Editing a minibinder against a DUF262 domain protein

The surface we are looking at belongs to a DUF262 domain-containing protein from Bacillota. It runs from the target's N-terminal tail and first helix, across a largely hydrophobic stretch of beta strands, to a polar corner of loops and charged side chains. An 88-residue helical minibinder lies over it. All the structures here are computed, and every change in binding is a prediction that comes with no measurement.

Here is the target: MSNMQLDYTDITDIFKEKLKIENIVKKISSIFLNPRYANKIDYKPYFQRNYVWDEEKATYFIESILLGTEVPPLVLFQTRDKNEVIDGRQRYETIERFLNDKLVLKEKGLHSLKLLSGKKYSQLDESTRELFEETRVRILQFNVVDEPKLDDDKEDKKRNFSEI

And here is the starting binder: SSEELLELVYSLLEEAGKEDDDVDAEEYLKAIANRFGGPKEIAAALFSLIYSRLRRRFPGMSPGEASRISSEGLYELIKRLKEEEEKQ

Structure prediction before any mutation:
């Protein structure tokens, strides 16, 4: 209850202070295999602390990527010097676990690519690994731009939600 | 209507909670509120989530319309939460 201290002033302040919204497309390799970017992502669960997808659901998701299904957008919110995963934590962690050989593809989760049953990422052939790594993921990144000014000037020069 | 907009917002939060963390909308909302350290960040995070899920559900919606509906939806959500707090 004390943590839910929002009021209508907070909404007004957000719209006056330029919520910056970026629509970014990145390859899986650029997100997960580039340490400068990956190390800035905070995806740890803040209320359950656990990865909750079972192996069948995770397998189905990995298969969908290999079949060319568009990954639903990841939503990142910048706080201080980290990018918090607001939406898509399970998708993010599933990809991360697969790239680190922590997910074995299960037959029950595969609907089309049955030959991948029992394989980890490192056991895929090179062309299949490349297909996975080159898959593009949409990222919707948000941050609040802090401005110390206190007068009406903030309202006139904002392109708040129109940039998106 | 305000009731329809609030129902939409809770539906979007339910999708997010069940897809990613297998939790309902209210539990997911509380987790977001506890994660961030200030009212502006919480409101911005909630807006960002609502906006993203709204555009995903309605891909033909213009960015301007999505922003308007999301801000109005956030307004109704905060109003509902304040009303529930007053009942306690």

Edits are always to the binder. We compare each mutant with the reference, meaning the best design so far, which at first is the starting binder.

We begin with S67I, in the binder's fourth helix, where the serine has no lasting contact with the target. This mutant is predicted to bind more weakly. It cannot be placed on the target with confidence, so the contacts offer no explanation, and we keep the serine.

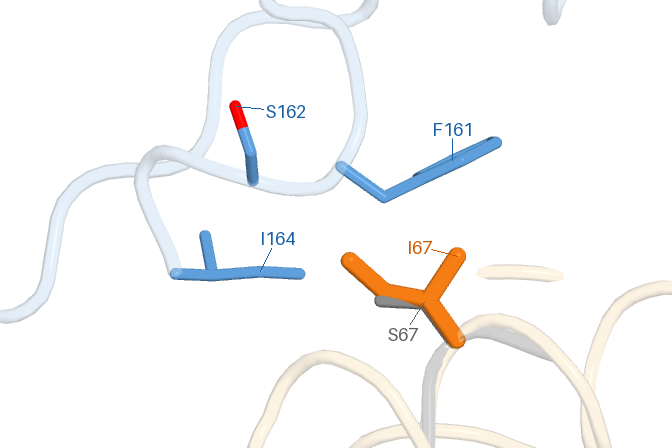
S67I overlaid on the reference pose near target F161, S162 and I164, with the old side chain gray, the new one orange and target residues blue. In every panel, a dashed line is a polar contact in that particular model; the description keeps to bonds found in a majority of the models.

Next is D21F, in the first helix, replacing an aspartate that hydrogen-bonds to target Q90. Predicted binding is essentially unchanged. The phenylalanine rests against target F47 and R89, so the new nonpolar contact may simply offset the lost polar one. The reference stands.

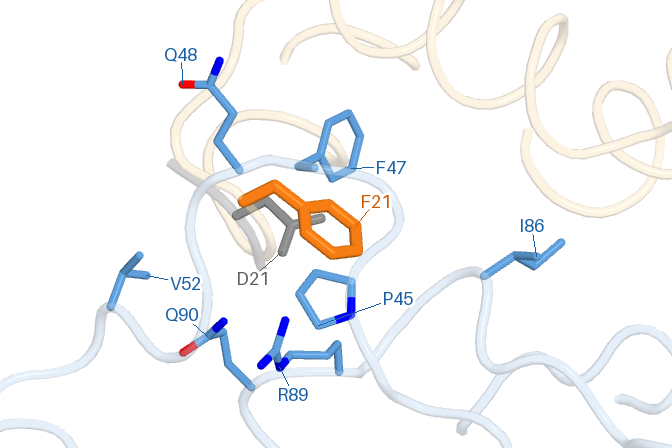
D21F with target F47, R89 and Q90.

Now take D20A, A31T and A45I together. Binder D20 hydrogen-bonds to the backbone of target G88, touches Q90 and forms a salt bridge with R91. Binder A31, in the second helix, lies against target F47, while A45, in the third, grazes target F77 and I86. The mutant is predicted to bind more weakly, and no reliable pose emerges. Losing the aspartate's polar contacts is a plausible cause, but so is crowding by either branched side chain.

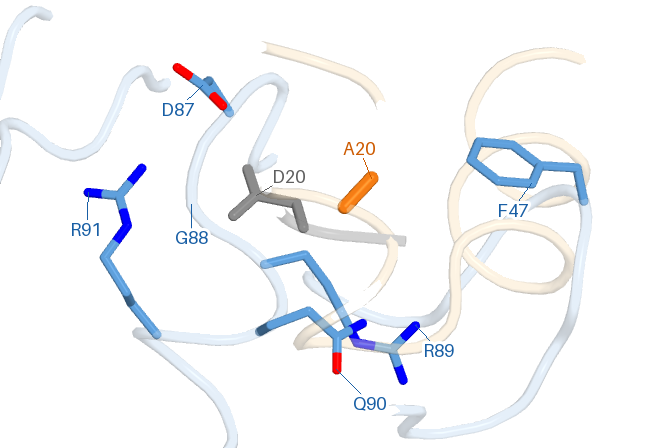
D20A overlaid on the reference pose, with target D87, G88, Q90 and R91.

The next mutant combines R35H, P39E and P63E. Binder R35, in the second helix, touches target Y46 and forms salt bridges with D42 and E84. Binder P39, at the start of the third helix, touches target D10, and P63, in the fourth, has no regular partner. The prediction is much tighter binding.

The histidine stays against target Y46 and hydrogen-bonds to E84. Binder E39 lies along target M4, Q5 and L6, hydrogen-bonding to the backbone of Q5, and binder E63 hydrogen-bonds to target N23. A better hold on the target's tail could be part of the gain, though we cannot divide the credit. All three edits enter the reference.

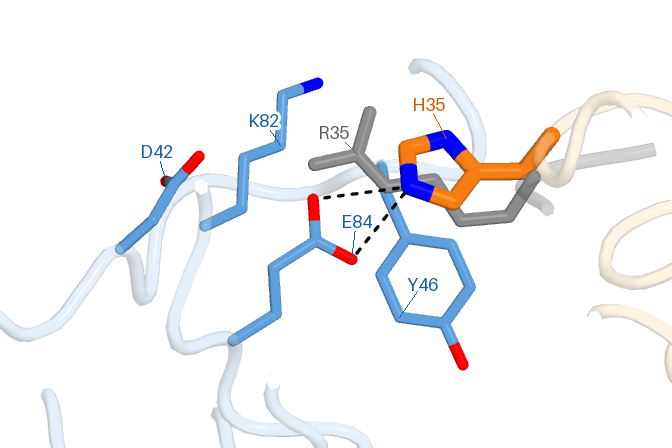
R35H with target D42, Y46, K82 and E84.

On that background we try E39D, I42L and L46M, all in the third helix. Binder E39 holds the tail as just described, I42 touches target M1 and M4, and L46 has no consistent target contact. This combination is predicted to bind much more weakly. With no trustworthy pose, we can only speculate that aspartate is too short to reach the tail, or that the hydrophobic swaps disturb the binder's own packing. We keep none of them.

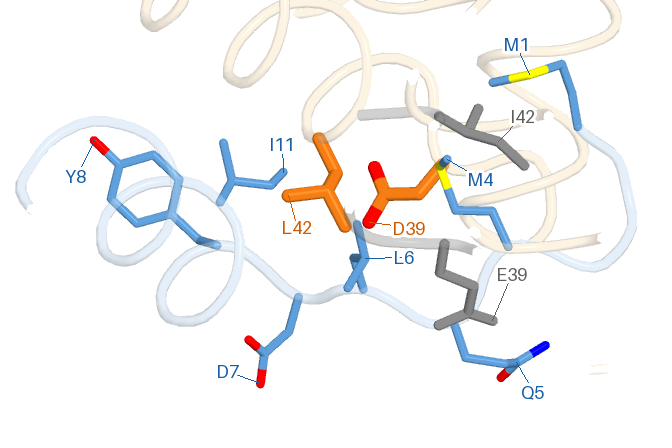
E39D and I42L overlaid on the reference pose, with target M1, M4, Q5 and L6.

E72R reverses a charge in the fourth helix, where the glutamate only brushes target Y8. It makes no appreciable difference to predicted binding. The arginine brushes the same tyrosine, suggesting that charge matters little at this edge, and the reference stays.

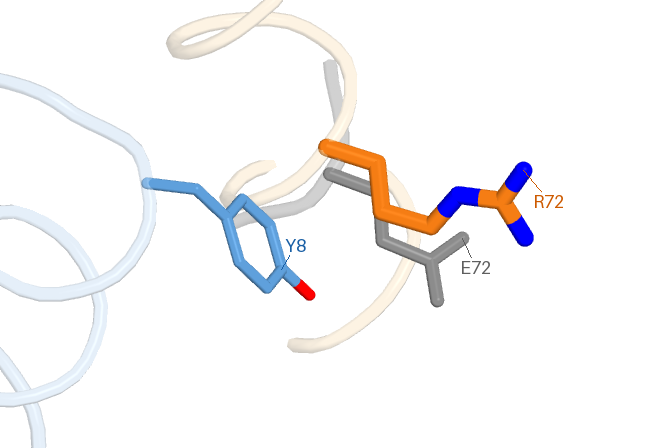
E72R beside target Y8.

Then comes D20S on its own. In the reference, this aspartate hydrogen-bonds to the backbone of target G88 and R89 and rests against G88 and Q90, close to the like charge of target D87. Much weaker binding is predicted. The serine is left with a hydrogen bond from its own backbone to target Q90. Target G88 and R89 sit where a loop turns into a helix, and backbone NH groups in such places make a good site for a carboxylate. That fit probably outweighs any repulsion from target D87, so we retain the aspartate.

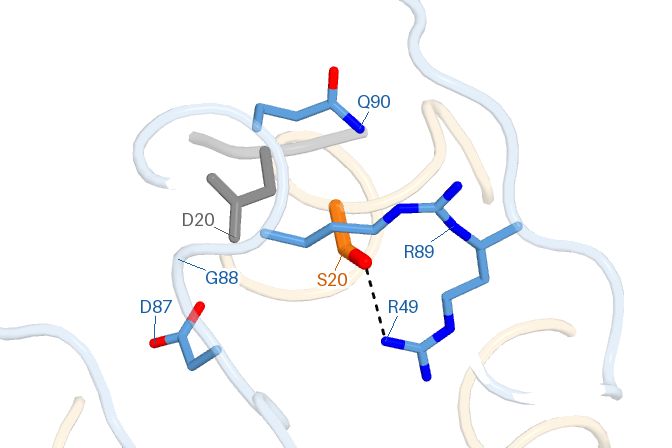
D20S with target D87, G88, R89 and Q90.

Consider E19R, A43E and A45L. Binder E19, in the first helix, forms a salt bridge with target R91. In the third helix, A43 lightly contacts target L6, I14 and F15, and A45 sits against target F77. Together, these edits are predicted to make the design bind much more weakly.

The arginine turns to target Q48, R49 and Q90, the glutamate skims target F15, and the leucine meets target F77 and I86. Meanwhile, binder D20 loses its hydrogen bond to the target R89 backbone. The charge reversal may unsettle that corner, although an acid beside hydrophobic residues and extra bulk at position 45 are also suspects. We leave these edits behind.

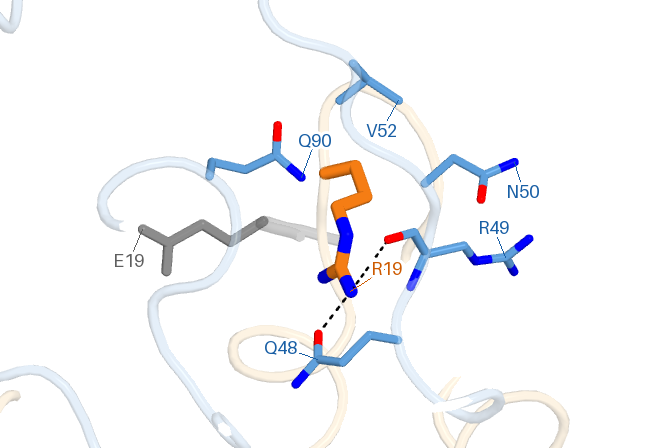
E19R with target Q48, R49 and Q90, the old binder overlaid on the new pose.

D21N and A31G come as a pair. Here binder D21 forms a salt bridge with target R89, and A31 touches target F47. The mutant is predicted to bind about as well as the reference, which stays in place. The asparagine has only glancing contact with target F47, Q48 and R49, and the glycine hardly reaches F47. As with D21F, the charge at position 21 appears dispensable.

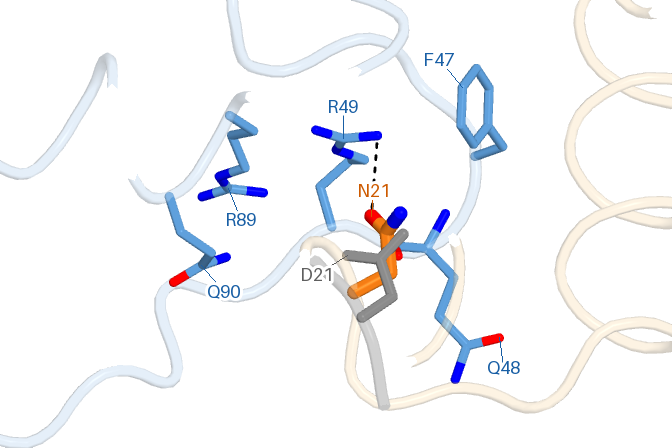
D21N with target F47, Q48, R49 and R89.

F36Y adds a hydroxyl in the loop between the binder's second and third helices, where the phenylalanine rests on target F77. This mutant is predicted to bind more tightly. The ring keeps its contact, and the tyrosine also hydrogen-bonds to target E84. It likely suits this spot because a hydrophobic patch and an acid lie side by side, and one residue can serve both. F36Y joins the reference.

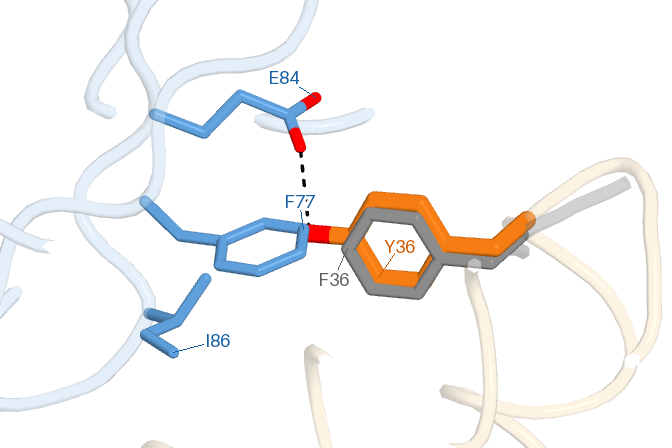
F36Y with target F77, E84 and I86.

We turn to S48A and I78M. Binder S48, in the third helix, faces target F142, and I78, in the fourth, touches target M4 and I11. Tighter binding is predicted for the pair. The alanine still meets target F142, while the methionine reaches L6 as well as M4 and I11. Elsewhere, binder D20 gains a salt bridge with target R89. Removing a hydroxyl beside an aromatic ring could help, as could fitting a flexible side chain among hydrophobic ones. We cannot separate the two, and both are carried forward.

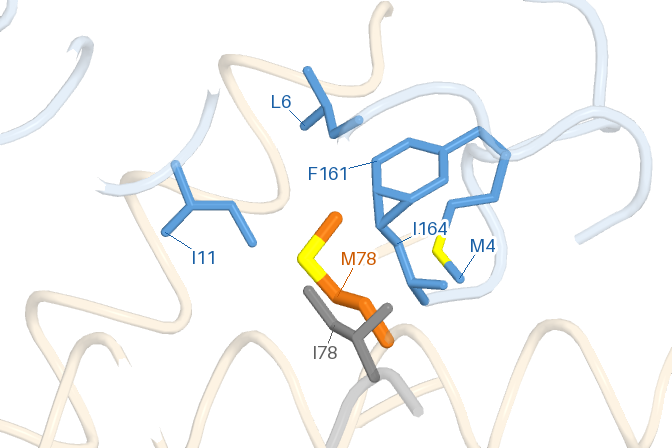
I78M with target M4, L6 and I11.

The next edits are E39R, A45K and L49F, along the third helix. Binder E39 now hydrogen-bonds to the backbone of target M4 and Q5, A45 touches target F77, and L49 touches target I86. The result is a design predicted to bind more weakly, so the reference holds.

The arginine keeps the bond to target Q5 but not to M4. The lysine forms a salt bridge with target E84, and the phenylalanine lies against target D87 instead of I86. The binder shifts, and its D20 loses the salt bridge to target R89. Perhaps the larger side chains prevent the helix from seating as before.

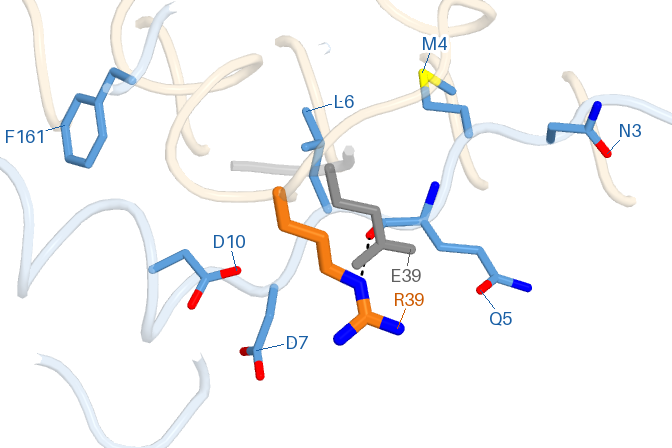
E39R with target M4, Q5, L6 and D10.

Now we have D20E, L29A and Y36E. Binder D20 hydrogen-bonds to the backbone of target G88, R89 and Q90. Binder L29, in the second helix, has no stable target partner, and Y36 touches target Y46 and F77 and hydrogen-bonds to Y46 and E84. This mutant is predicted to bind much more weakly and is set aside.

In a shifted pose, binder E20 only grazes target W53 and Q90, E36 scarcely meets target Y46, and A29 remains out of contact. Keeping the charge at position 20 may not be enough if the length changes. Replacing an aromatic ring with an acid near target E84 could be just as costly.

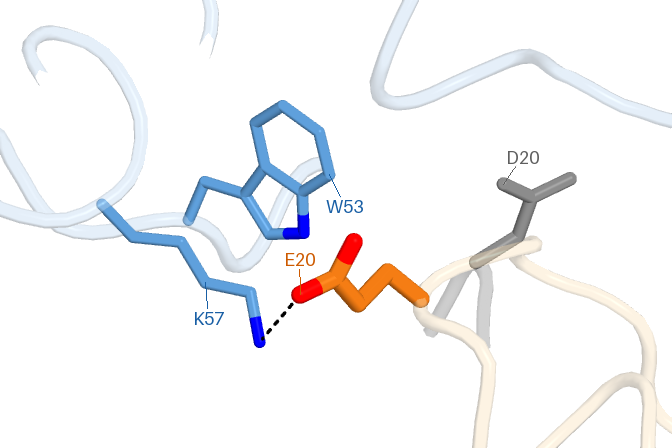
D20E with target W53 and K57, the old binder overlaid on the new pose.

Take E41K, A44V and K79R. In the third helix, E41 brushes target F77, and A44 nestles against target L19 and F77. Binder K79, in the fourth helix, makes no persistent target contact. Weaker binding is predicted, and we keep the reference. The lysine now lies on target F77, the valine adds target V144, and the arginine stays clear. But binder A45 loses target F77, and Y36 loses its hydrogen bond to target Y46. Added bulk may be displacing the neighbors, though the contacts do not settle it.

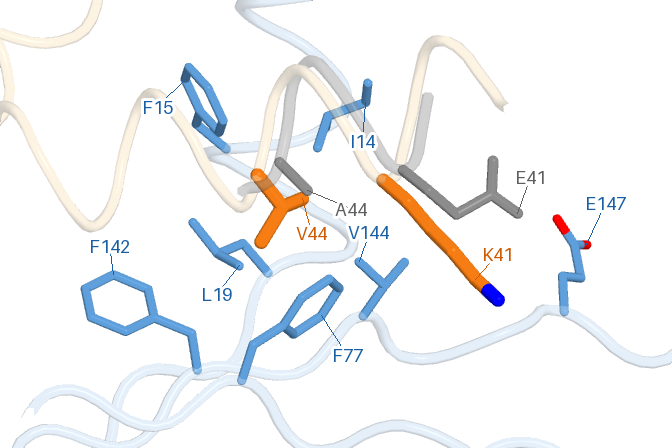
A44V and E41K with target L19, F77 and V144.

D20Q and E41F alter the aspartate bound to the backbone of target G88 through Q90, and the glutamate at the edge of target F77. The mutant is predicted to bind more weakly, and neither edit is kept. The glutamine hydrogen-bonds to target Q48 and the backbone of I86, D87 and G88, but has no salt bridge to R89. The phenylalanine finds target T79 and V144. These new contacts may not make up for the carboxylate, though either edit could be responsible.

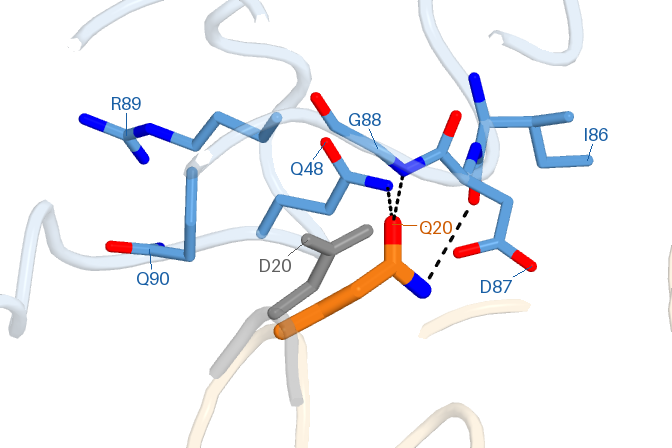
D20Q with target Q48, I86, D87, G88 and R89.

Next are I42F, R53I and M78A. Binder I42 has no steady partner in this reference. Binder R53, in the third helix, forms a salt bridge with target D87, and M78 touches target M4, L6 and I11. The prediction is much weaker binding, so the reference is unchanged. The phenylalanine reaches target M4 and L6, but the isoleucine loses contact and the alanine retains only target L6. The binder also moves, and its D20 lets go of target G88. Loosening both ends of the interface at once is a plausible explanation.

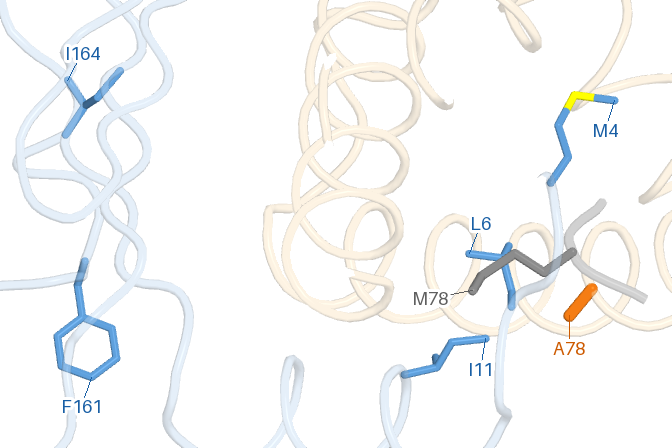
M78A with target M4, L6 and I11.

A33G removes a methyl group in the second helix, from an alanine that currently has no sustained target contact. Predicted binding stays about level, and we retain the alanine. The glycine makes no lasting contact either, which may be why it is tolerated, although binder M78 loses touch with target L6 and I11.

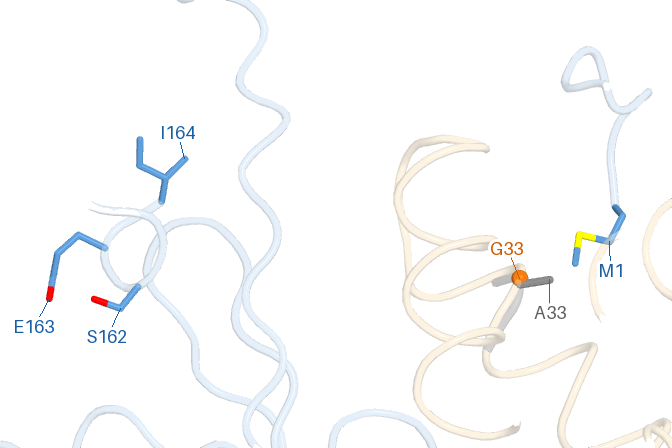
A33G near target M1, S162, E163 and I164.

Now consider H35K, E39S and E85L. Binder H35 lies against target Y46 and hydrogen-bonds to E84 and the P45 backbone. Binder E39 holds the backbone of target M4 and Q5, and E85, in the fourth helix, hydrogen-bonds to target S2. This mutant is predicted to bind much more weakly. The lysine keeps only target Y46, the serine touches target L6 and hydrogen-bonds to D10, and the leucine rests on target M1. Each position gives up its original hydrogen bonds, which probably contributes, but we cannot say which loss matters most.

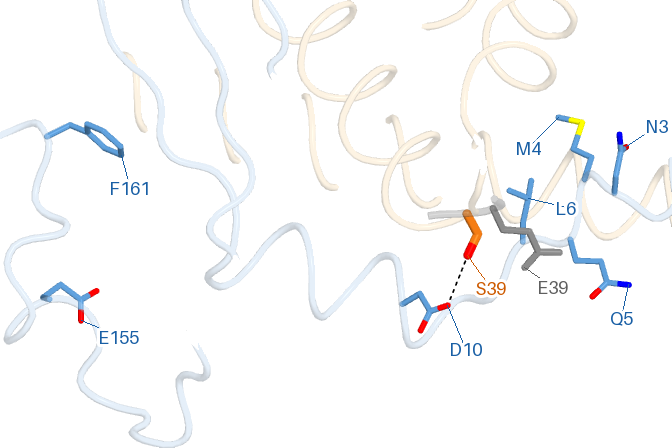
E39S with target M4, Q5, L6 and D10.

The best design overall therefore carries R35H, F36Y, P39E, S48A, P63E and I78M. It has a confidently modelled interface and is predicted to bind much more tightly than the starting binder.

Its sequence is: SSEELLELVYSLLEEAGKEDDDVDAEEYLKAIANHYGGEKEIAAALFALIYSRLRRRFPGMSEGEASRISSEGLYELMKRLKEEEEKQ

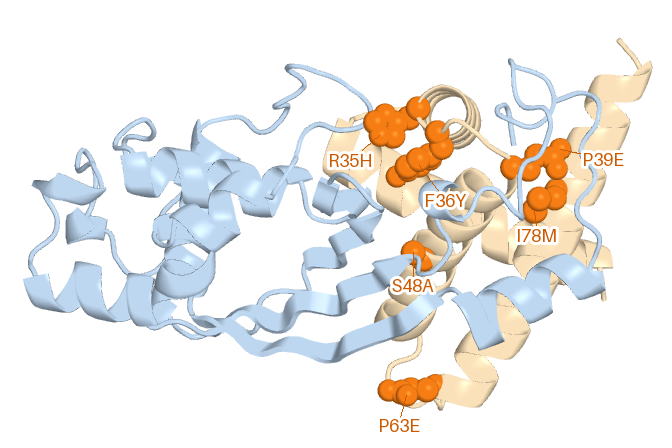
The final complex, with the target pale blue, the binder pale orange and the side chains that differ from the start shown as orange spheres.

So what does this target want? At the polar corner, the predictions favor aspartate at binder position 20, against the backbone of target G88 through Q90. Every mutant that replaces it fares worse, and D20S shows this in isolation. Alongside it, binder E19 pairs with target R91, and binder R53 and R56 with target D87. At position 36, the predictions favor tyrosine, with a ring for target F77 and a hydroxyl for E84.

The other preferences rest on combined edits and are less certain. They point to histidine at 35 beside target Y46 and E84, glutamate at 39 and 85 for the target's tail, and methionine at 78 among target M4, L6 and I11. Over the strands, they favor small alanines at 44, 45 and 48, flanked by the binder's untested F47 and Y51.

Binder positions 21, 33 and 72 tolerate the changes tried. The predictions argue against isoleucine at 67, against added bulk where the third helix meets target F77, and against giving up hydrogen bonds to the target's backbone for new contacts elsewhere.